An arginine, long and positively charged, projects from a helix among the hydrophobic and polar side chains of this site. The target is a carbamoyl-phosphate synthase L subunit-like protein from Pseudomonadota, possibly a single domain of it, and the binder is a 63-residue minibinder with two helices. Everything said here about structures and binding comes from computed predictions, not measurements.

Target sequence: MFEKIVIANRGAIACRILRTLRTLDVTGVAIYAEADRASRHVSEATVAHALGDGPASATYLDTAKTLEIARHEGVQAIHPGYGFLSENAAFGEACEAAGIAFIGPTPTQLRAFGLKHGTRHRRTTGRADARRHRPAR

Starting binder sequence: MDEEEEEEEEEEDKEEKRLIKEYRRWAERLKSSGGSSSDYRELLKIFLQISTLEYKEIAEEEE

A model of the two together, with the target as the first chain:
């Protein structure tokens, strides 16, 4: 059972996730850049950790800081919301390597989107629907 | 009353409430039976489904 989760985001998405966590009796840990210290997601979280000063690339996108906070708090999972780290396959892998669940697509799924070659769209999409295919499984 | 406005939020709000109820049923089962790894996986699946609705609601504003 999840007891504590880091929300690796800010603003409306972080507040929305916090509301769900409260409903499920899960403690939400917020993170924030200094410019966002007075933001609603920080005041609404049970626990909040500062990322320091800087742009998103030095704060919300800093995977090492996020994992450090997650380990410090002993969380079972990280919820990246959308944007920021939510599509970062390497971050998803780092979470799994640390024994922390990444709430989102698997790293394999994220790499497929990022490589452009996971599933290449072609003009045949008009016919491909007939392919209710079976994976080799 | 505000219930009519909740229906204007379409079927997603209904689906979320159903998923929360299902999550709570599984969580109670886990507590009373001592739980198993398969029960934990069911809780995770439901949690991820709820998270997908959260994304969808906000992503539609980002189109």
């Amino acid at each position: 059972m999840f007891e504590k989760i880091v929300i690796a985001n800010r603003g409306a998405i972080a507040c929305r996730i916090l509301r769900t966590l409260r409903t499920l009796d899960v403690t939400g840990v917020a993170i924030y850049a200094e410019a966002d210290r007075a933001s609603r997601h920080v005041s609404e979280a049970t626990v909040a950790h500062a990322l320091g000063d800087g742009p998103a690339s030095a704060t919300y996108l800093d995977t090492a800081k996020t994992l450090e906070i997650a380990r410090h708090e002993g969380v079972q999972a990280i919820h990246p919301g959308y944007g920021f780290l939510s599509e970062n396959a390497a971050f998803g892998e780092a979470c799994e390597a640390a024994g922390i669940a990444f709430i989102g697509p698997t790293p394999t799924q994220l790499r497929a989107f990022g490589l452009k070659h996971g599933t290449r769209h072609r003009r045949t999409t008009g016919r491909a629907d007939a392919r209710r295919h079976r994976p080799a499984r | 009353m505000d219930e009519e406005e909740e229906e204007e939020e379409e079927e997603e709000d209904k689906e979320e409430k159903r998923l929360i109820k299902e999550y709570r049923r599984w969580a109670e089962r886990l507590k009373s039976s001592g739980g198993s790894s398969s029960d934990y996986r069911e809780l995770l699946k439901i949690f991820l489904q709820i998270s997908t609705l959260e994304y969808k609601e906000i992503a539609e504003e980002e189109e």

Each design is made from, and compared with, the parent sequence, meaning the best one so far. Mutations are always in the binder, and target residues are marked as such.

With Y40→R and F47→L, both in helix 2, predicted binding is stronger. The starting binder has no reliable placement on the target, but this design does: R40 rests on target Q76 and hydrogen-bonds to its backbone, while L47 lies against target F2. Either mutation could be responsible, and both are carried forward.

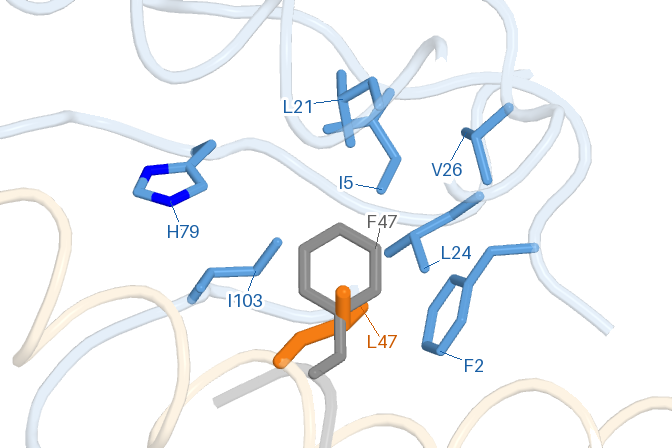
F47→L near target F2, V26 and I103, with the old side chain gray, the new one orange and target residues blue. In every panel, a dashed line is a polar contact in that particular model; only those that persist from model to model count as bonds in the text.

A27→V, in helix 1, leaves predicted affinity about the same. Alanine has no steady contact and valine only grazes target M1, apparently too little to matter. The parent sequence stays.

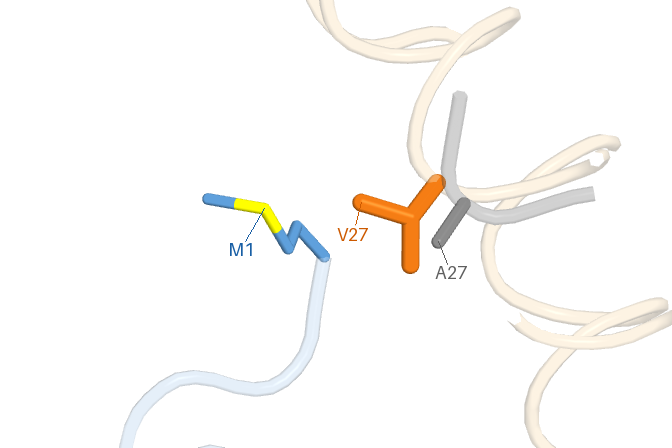
A27→V beside target M1.

E57→Q, in helix 2, is predicted to weaken binding. The glutamate lies against target R16 and forms salt bridges with target R16 and R19. Glutamine has a similar shape but no charge, and the binder can no longer be placed reliably, which suggests that the charge matters.

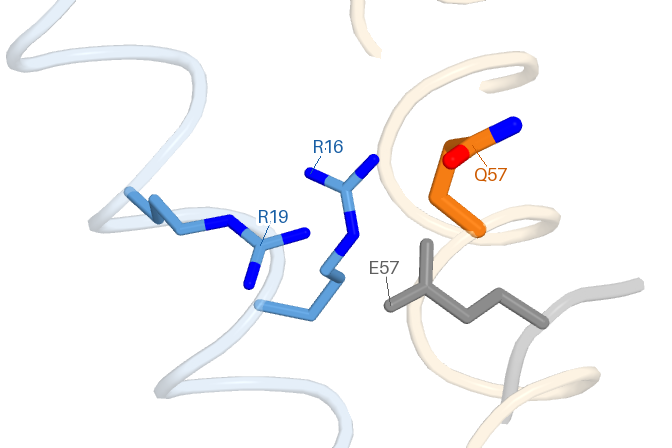
E57→Q overlaid on the parent's pose, with target R16 and R19.

The design carrying R24→Y and Y55→A is inferior by the score, and its position is uncertain. In the parent, R24 of helix 1 hydrogen-bonds to the backbone of target T23. Y55 of helix 2 contacts target I13, H79 and G81, with a hydrogen bond to that glycine's backbone. Losing either set of contacts could explain the result.

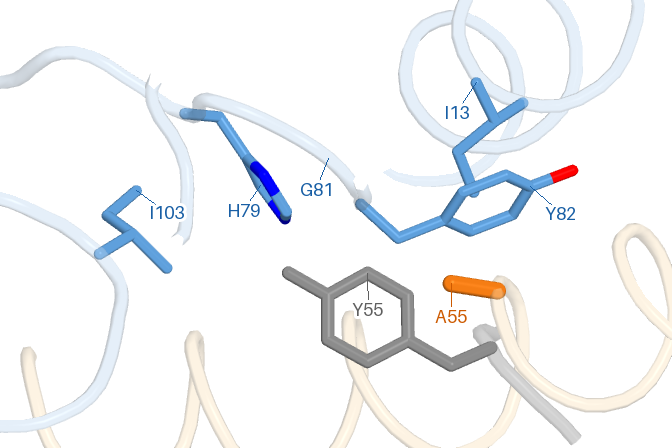
Y55→A overlaid on the parent's pose, with target I13, H79, G81 and Y82.

When R40→L, L48→N and S51→L enter helix 2 together, predicted affinity falls and no dependable pose emerges. The leucines cannot make the hydrogen bonds from R40 to target Q76 and from S51 to target H79. Asparagine puts a polar group where L48 sits against target I103 and G104. The three costs cannot be separated.

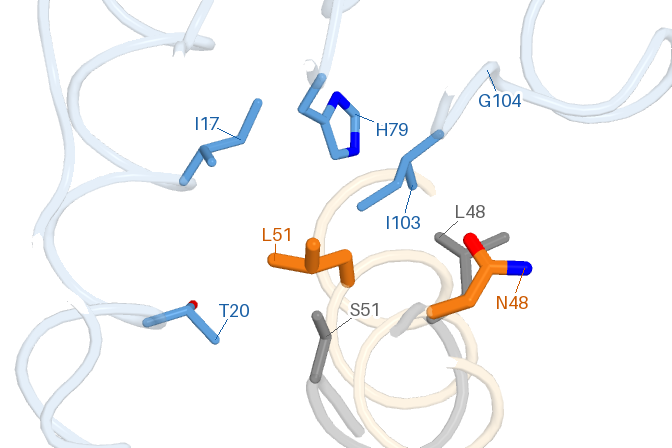
L48→N and S51→L near target H79, I103 and G104.

A27→M gives weaker predicted binding. Methionine reaches target M1, but L47 trades target F2 for target I103, E54 loses its packing with target I17, and Y55 loses its packing with target H79. The added contact seems to come at the expense of the fit along helix 2.

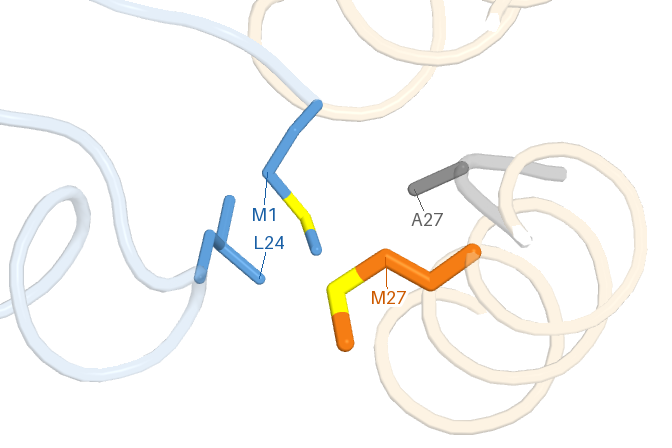
A27→M beside target M1 and L24.

After E16→S in helix 1, predicted affinity falls. The glutamate forms a salt bridge with target R16, which a short, neutral serine cannot replace. The pose becomes uncertain, suggesting that this arginine helps hold both binder helices in place.

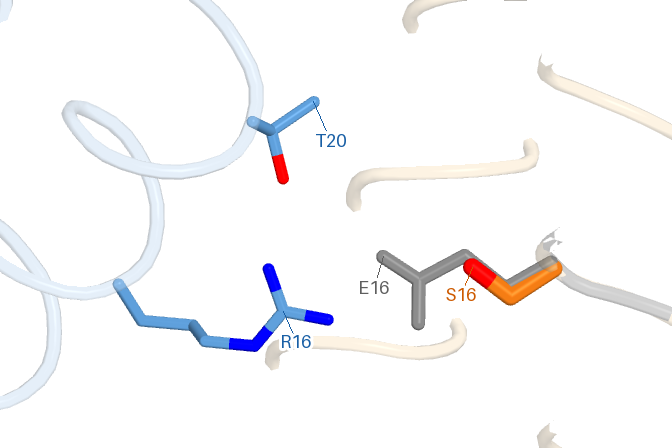
E16→S overlaid on the parent's pose, with target R16 and T20.

Pairing E16→L with R40→Y is predicted to weaken binding. L16 gives up the salt bridge to target R16 and finds no steady partner, while Y40 contacts target F2 instead of target Q76. Packing is also lost between L48 and target I103, E54 and target I17, and E57 and target R16. The missing charge is a plausible cause, though position 40 may contribute.

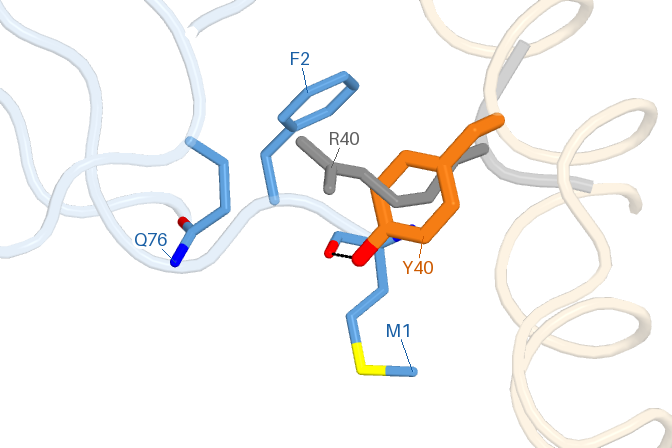
R40→Y with target M1, F2 and Q76.

With A27→R, predicted affinity rises, and this design becomes the parent sequence. The arginine hydrogen-bonds to the backbone of target L24. Alanine, valine and methionine side chains cannot donate that bond, which may explain the difference. Elsewhere L47 gains contact with target I103, while S51 loses its hydrogen bond to target H79 and E54 its salt bridge to target R16.

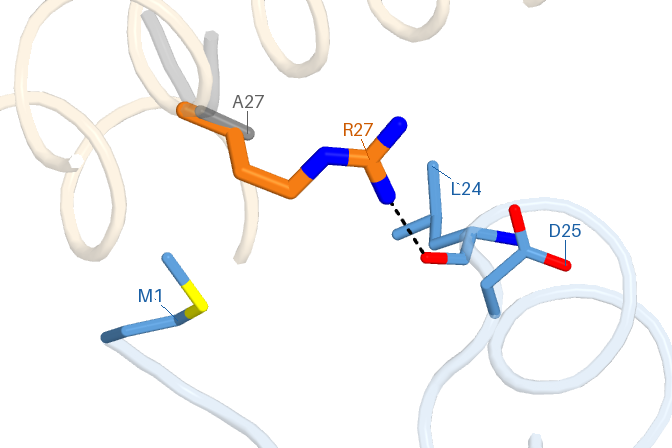
A27→R with target M1, L24 and D25.

Combining L30→K, S51→A and E57→L makes predicted binding much weaker, with no trustworthy pose. Lysine brings charge to the spot where L30 of helix 1 meets target M1. Alanine removes a hydroxyl from a residue that brushes target H79 and I103, and leucine cannot form salt bridges with target R16 and R19. Any of these may contribute.

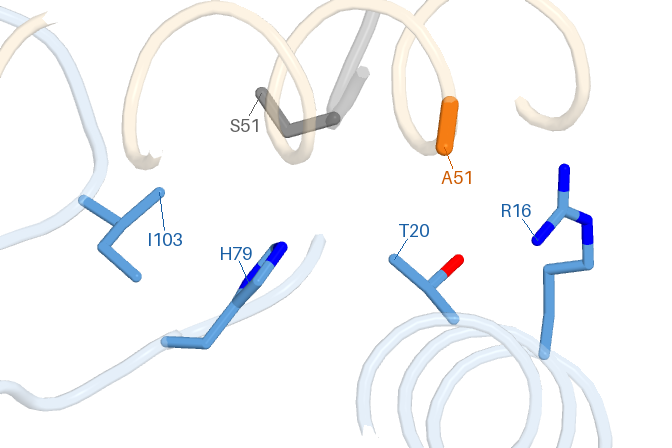
S51→A overlaid on the parent's pose, with target T20, H79 and I103.

On its own, E57→L is inferior by the score. Leucine still lies against target R16, but the salt bridges are gone, so packing apparently cannot substitute for charge. The hydrogen bond to target H79 passes from E54 to S51, and I50 leaves target T20. The drop is smaller than in the preceding design, implying that L30→K, S51→A or both add a cost there.

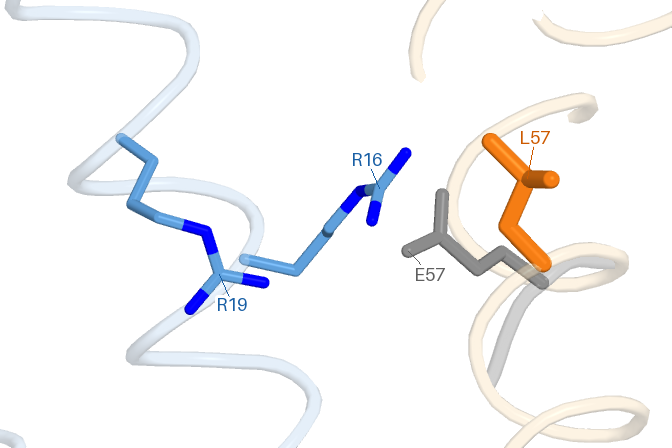
E57→L beside target R16 and R19.

L48→I with I58→Y, both in helix 2, scores about level with the parent sequence, which is retained. I48 keeps contact with target I103 but not G104. Y58 keeps target A12 and I13 but not R16 or Y82, and I50 leaves target T20. The contacts do not explain why these losses cost so little.

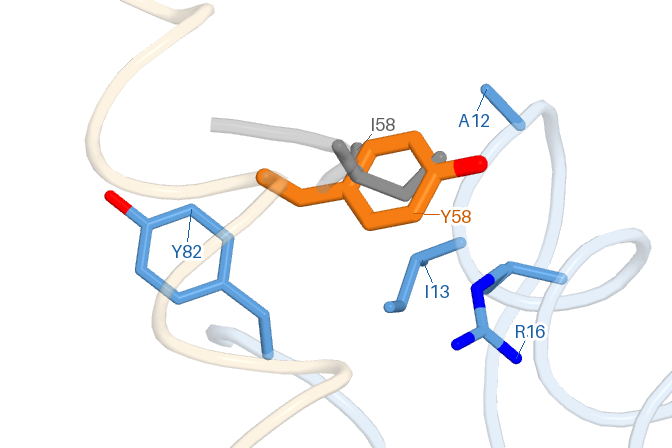
I58→Y among target A12, I13, R16 and Y82.

With I20→H and E57→Y, predicted affinity falls sharply. H20, in helix 1, touches target T23 and L24 as isoleucine does, though its polar ring may suit them less. Y57 rests on target R16 without salt bridges. New contacts from S51 to target H79 and from E54 to target T20 evidently do not compensate.

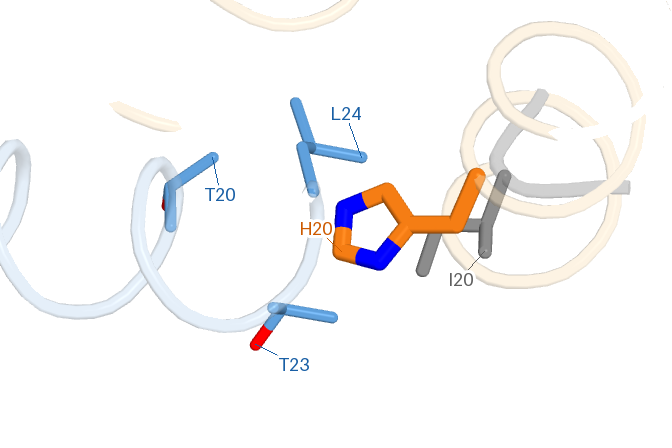
I20→H with target T20, T23 and L24, the parent binder overlaid on the new pose.

The design with Y23→V, L43→F and E54→Q is far inferior by the score and cannot be positioned reliably. In the parent, Y23 of helix 1 covers target L24 and L43 of helix 2 meets target F2. E54 lies against target R16 and I17 and hydrogen-bonds to target T20 and H79. Two packing residues change size as a charge disappears, so no single cause stands out.

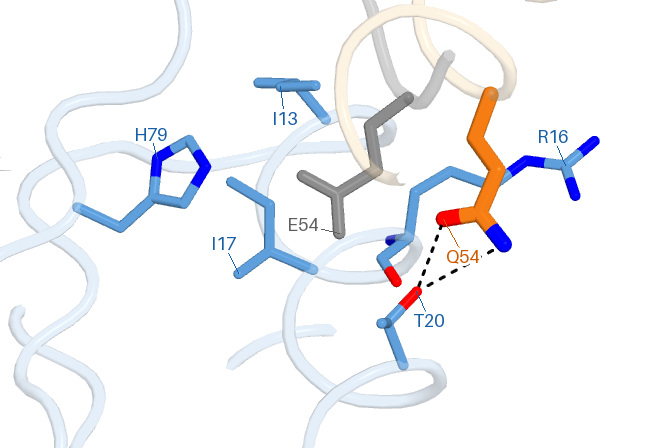
E54→Q among target R16, I17, T20 and H79.

Y23→R together with E62→F is predicted to weaken binding greatly, leaving the pose unresolved. Arginine replaces an aromatic ring with a charged group beside the hydrophobic target L24. Phenylalanine, at the end of helix 2, cannot make the hydrogen bond that E62 forms with target Y82. Both changes could be costly.

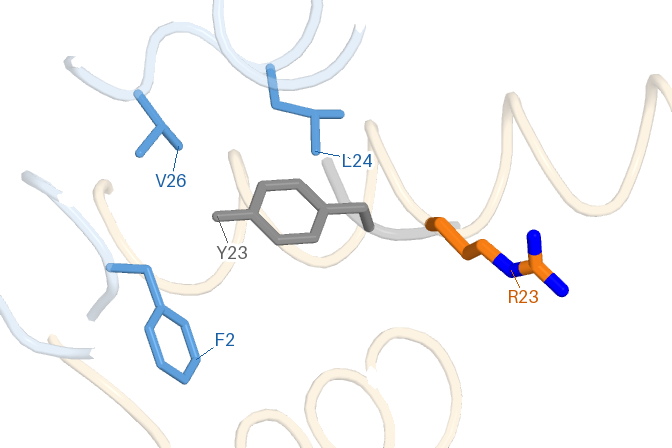
Y23→R overlaid on the parent's pose, with target F2, L24 and V26.

With L48→I, Y55→I and E63→S, predicted binding is much stronger, and all three pass into the parent sequence. I55 contacts target G81 and Y82, where the parent's tyrosine meets only target Y82. I48 keeps target I103, and the terminal residue 63 has no steady contact before or after. S51 settles against target H79 as I50 leaves target T20. A compact, branched side chain may fit better at position 55, but no design isolates any of these mutations.

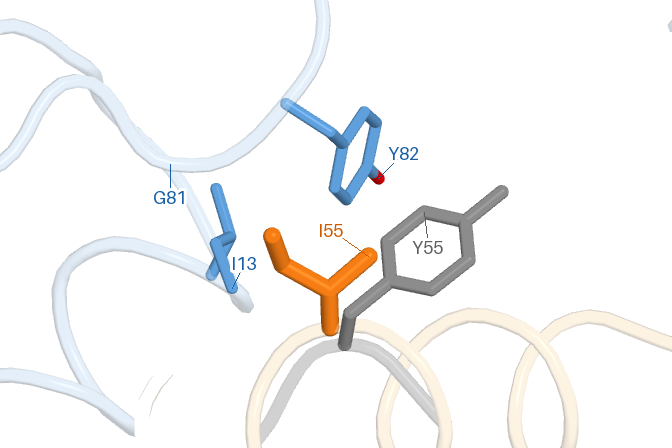
Y55→I with target I13, G81 and Y82.

S51→V makes predicted affinity fall steeply. Serine sits directly against target H79, and with valine the binder has no reliable pose. The position may lack room for a branched side chain, or may favor a hydroxyl beside the histidine.

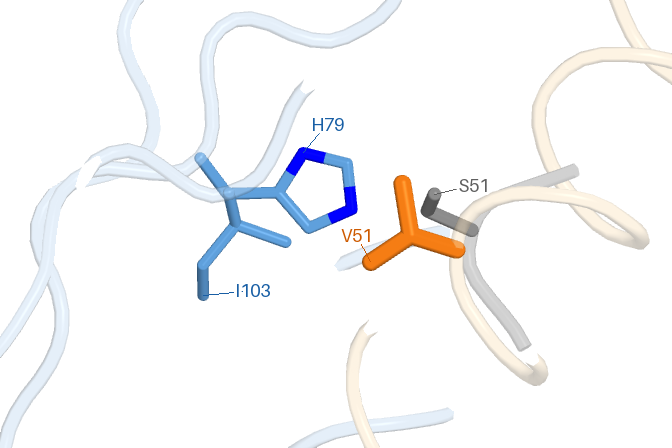
S51→V beside target H79 and I103.

E28→A with E57→L yields weaker predicted binding. Position 28, in helix 1, has no steady target contact in either form, while L57 again lacks the salt bridges to target R16 and R19. E54 gains a salt bridge to target R16 but loses target I17 and H79, and S51 hydrogen-bonds to that histidine. The outcome resembles that of E57→L alone.

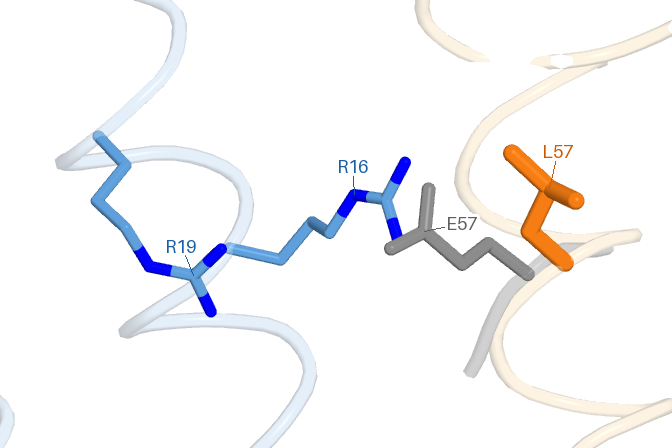
E57→L with target R16 and R19.

E54→D is inferior by the score. Aspartate keeps the hydrogen bond to target T20 and forms a salt bridge with target R16, but no longer reaches target I17 or H79, which bonds to S51 instead. L47 also loses target I103, and E57 its salt bridge to target R19. Since the charge is unchanged, glutamate's extra length probably matters.

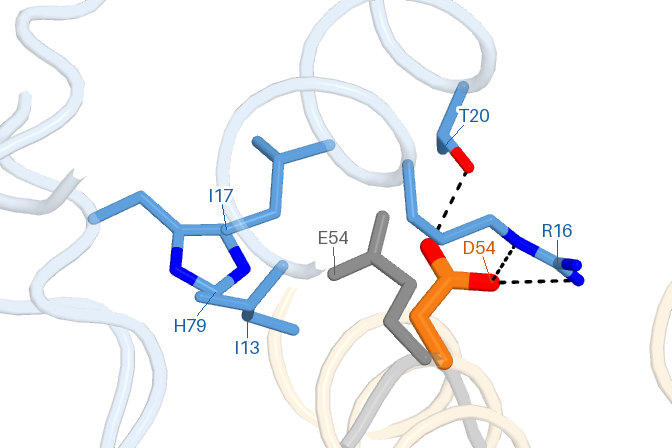
E54→D among target R16, I17, T20 and H79.

The best design overall carries A27→R, Y40→R, F47→L, L48→I, Y55→I and E63→S. It is far superior to the start by the score, and its interface is predicted with confidence.

Final binder sequence: MDEEEEEEEEEEDKEEKRLIKEYRRWRERLKSSGGSSSDRRELLKILIQISTLEIKEIAEEES

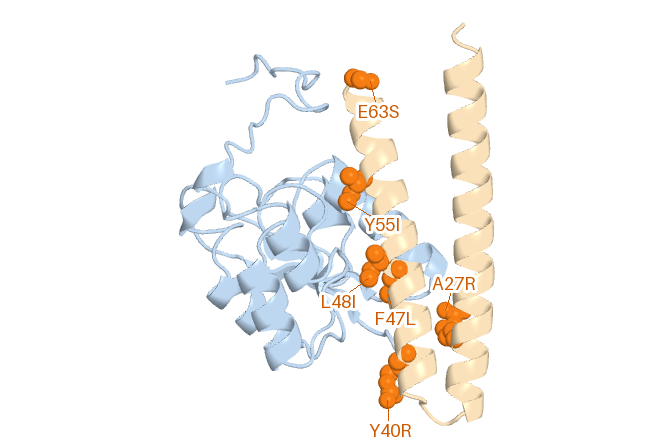
The whole final complex, with the target pale blue, the binder pale orange and side chains that differ from the start as orange spheres.

The predictions favor a binder that meets the target's arginines with acids: E16 and E57 pair with target R16, and E57 also with target R19. Nearby, they favor a glutamate at 54, long enough to hydrogen-bond to both target T20 and H79, and a small serine at 51. At 27 they favor arginine, which reaches the backbone of target L24 much as binder R24 reaches that of target T23.

Hydrophobic packing surrounds these polar contacts in the model, although the evidence for individual positions is less direct. Binder I20 and Y23 cover target L24, and L30 meets target M1. Binder L43, L44, L47 and I48 line the patch around target F2 and I103. Binder I55 and I58 cover the region of target A12, I13, G81 and Y82, with E62 hydrogen-bonding to that tyrosine.

The predictions disfavor removing the charge at binder position 16 or 57, shortening 54, enlarging 51 or placing methionine at 27. Designs that put polar or charged side chains at 20, 23, 30 or 48 also fare worse, though always in the company of other mutations.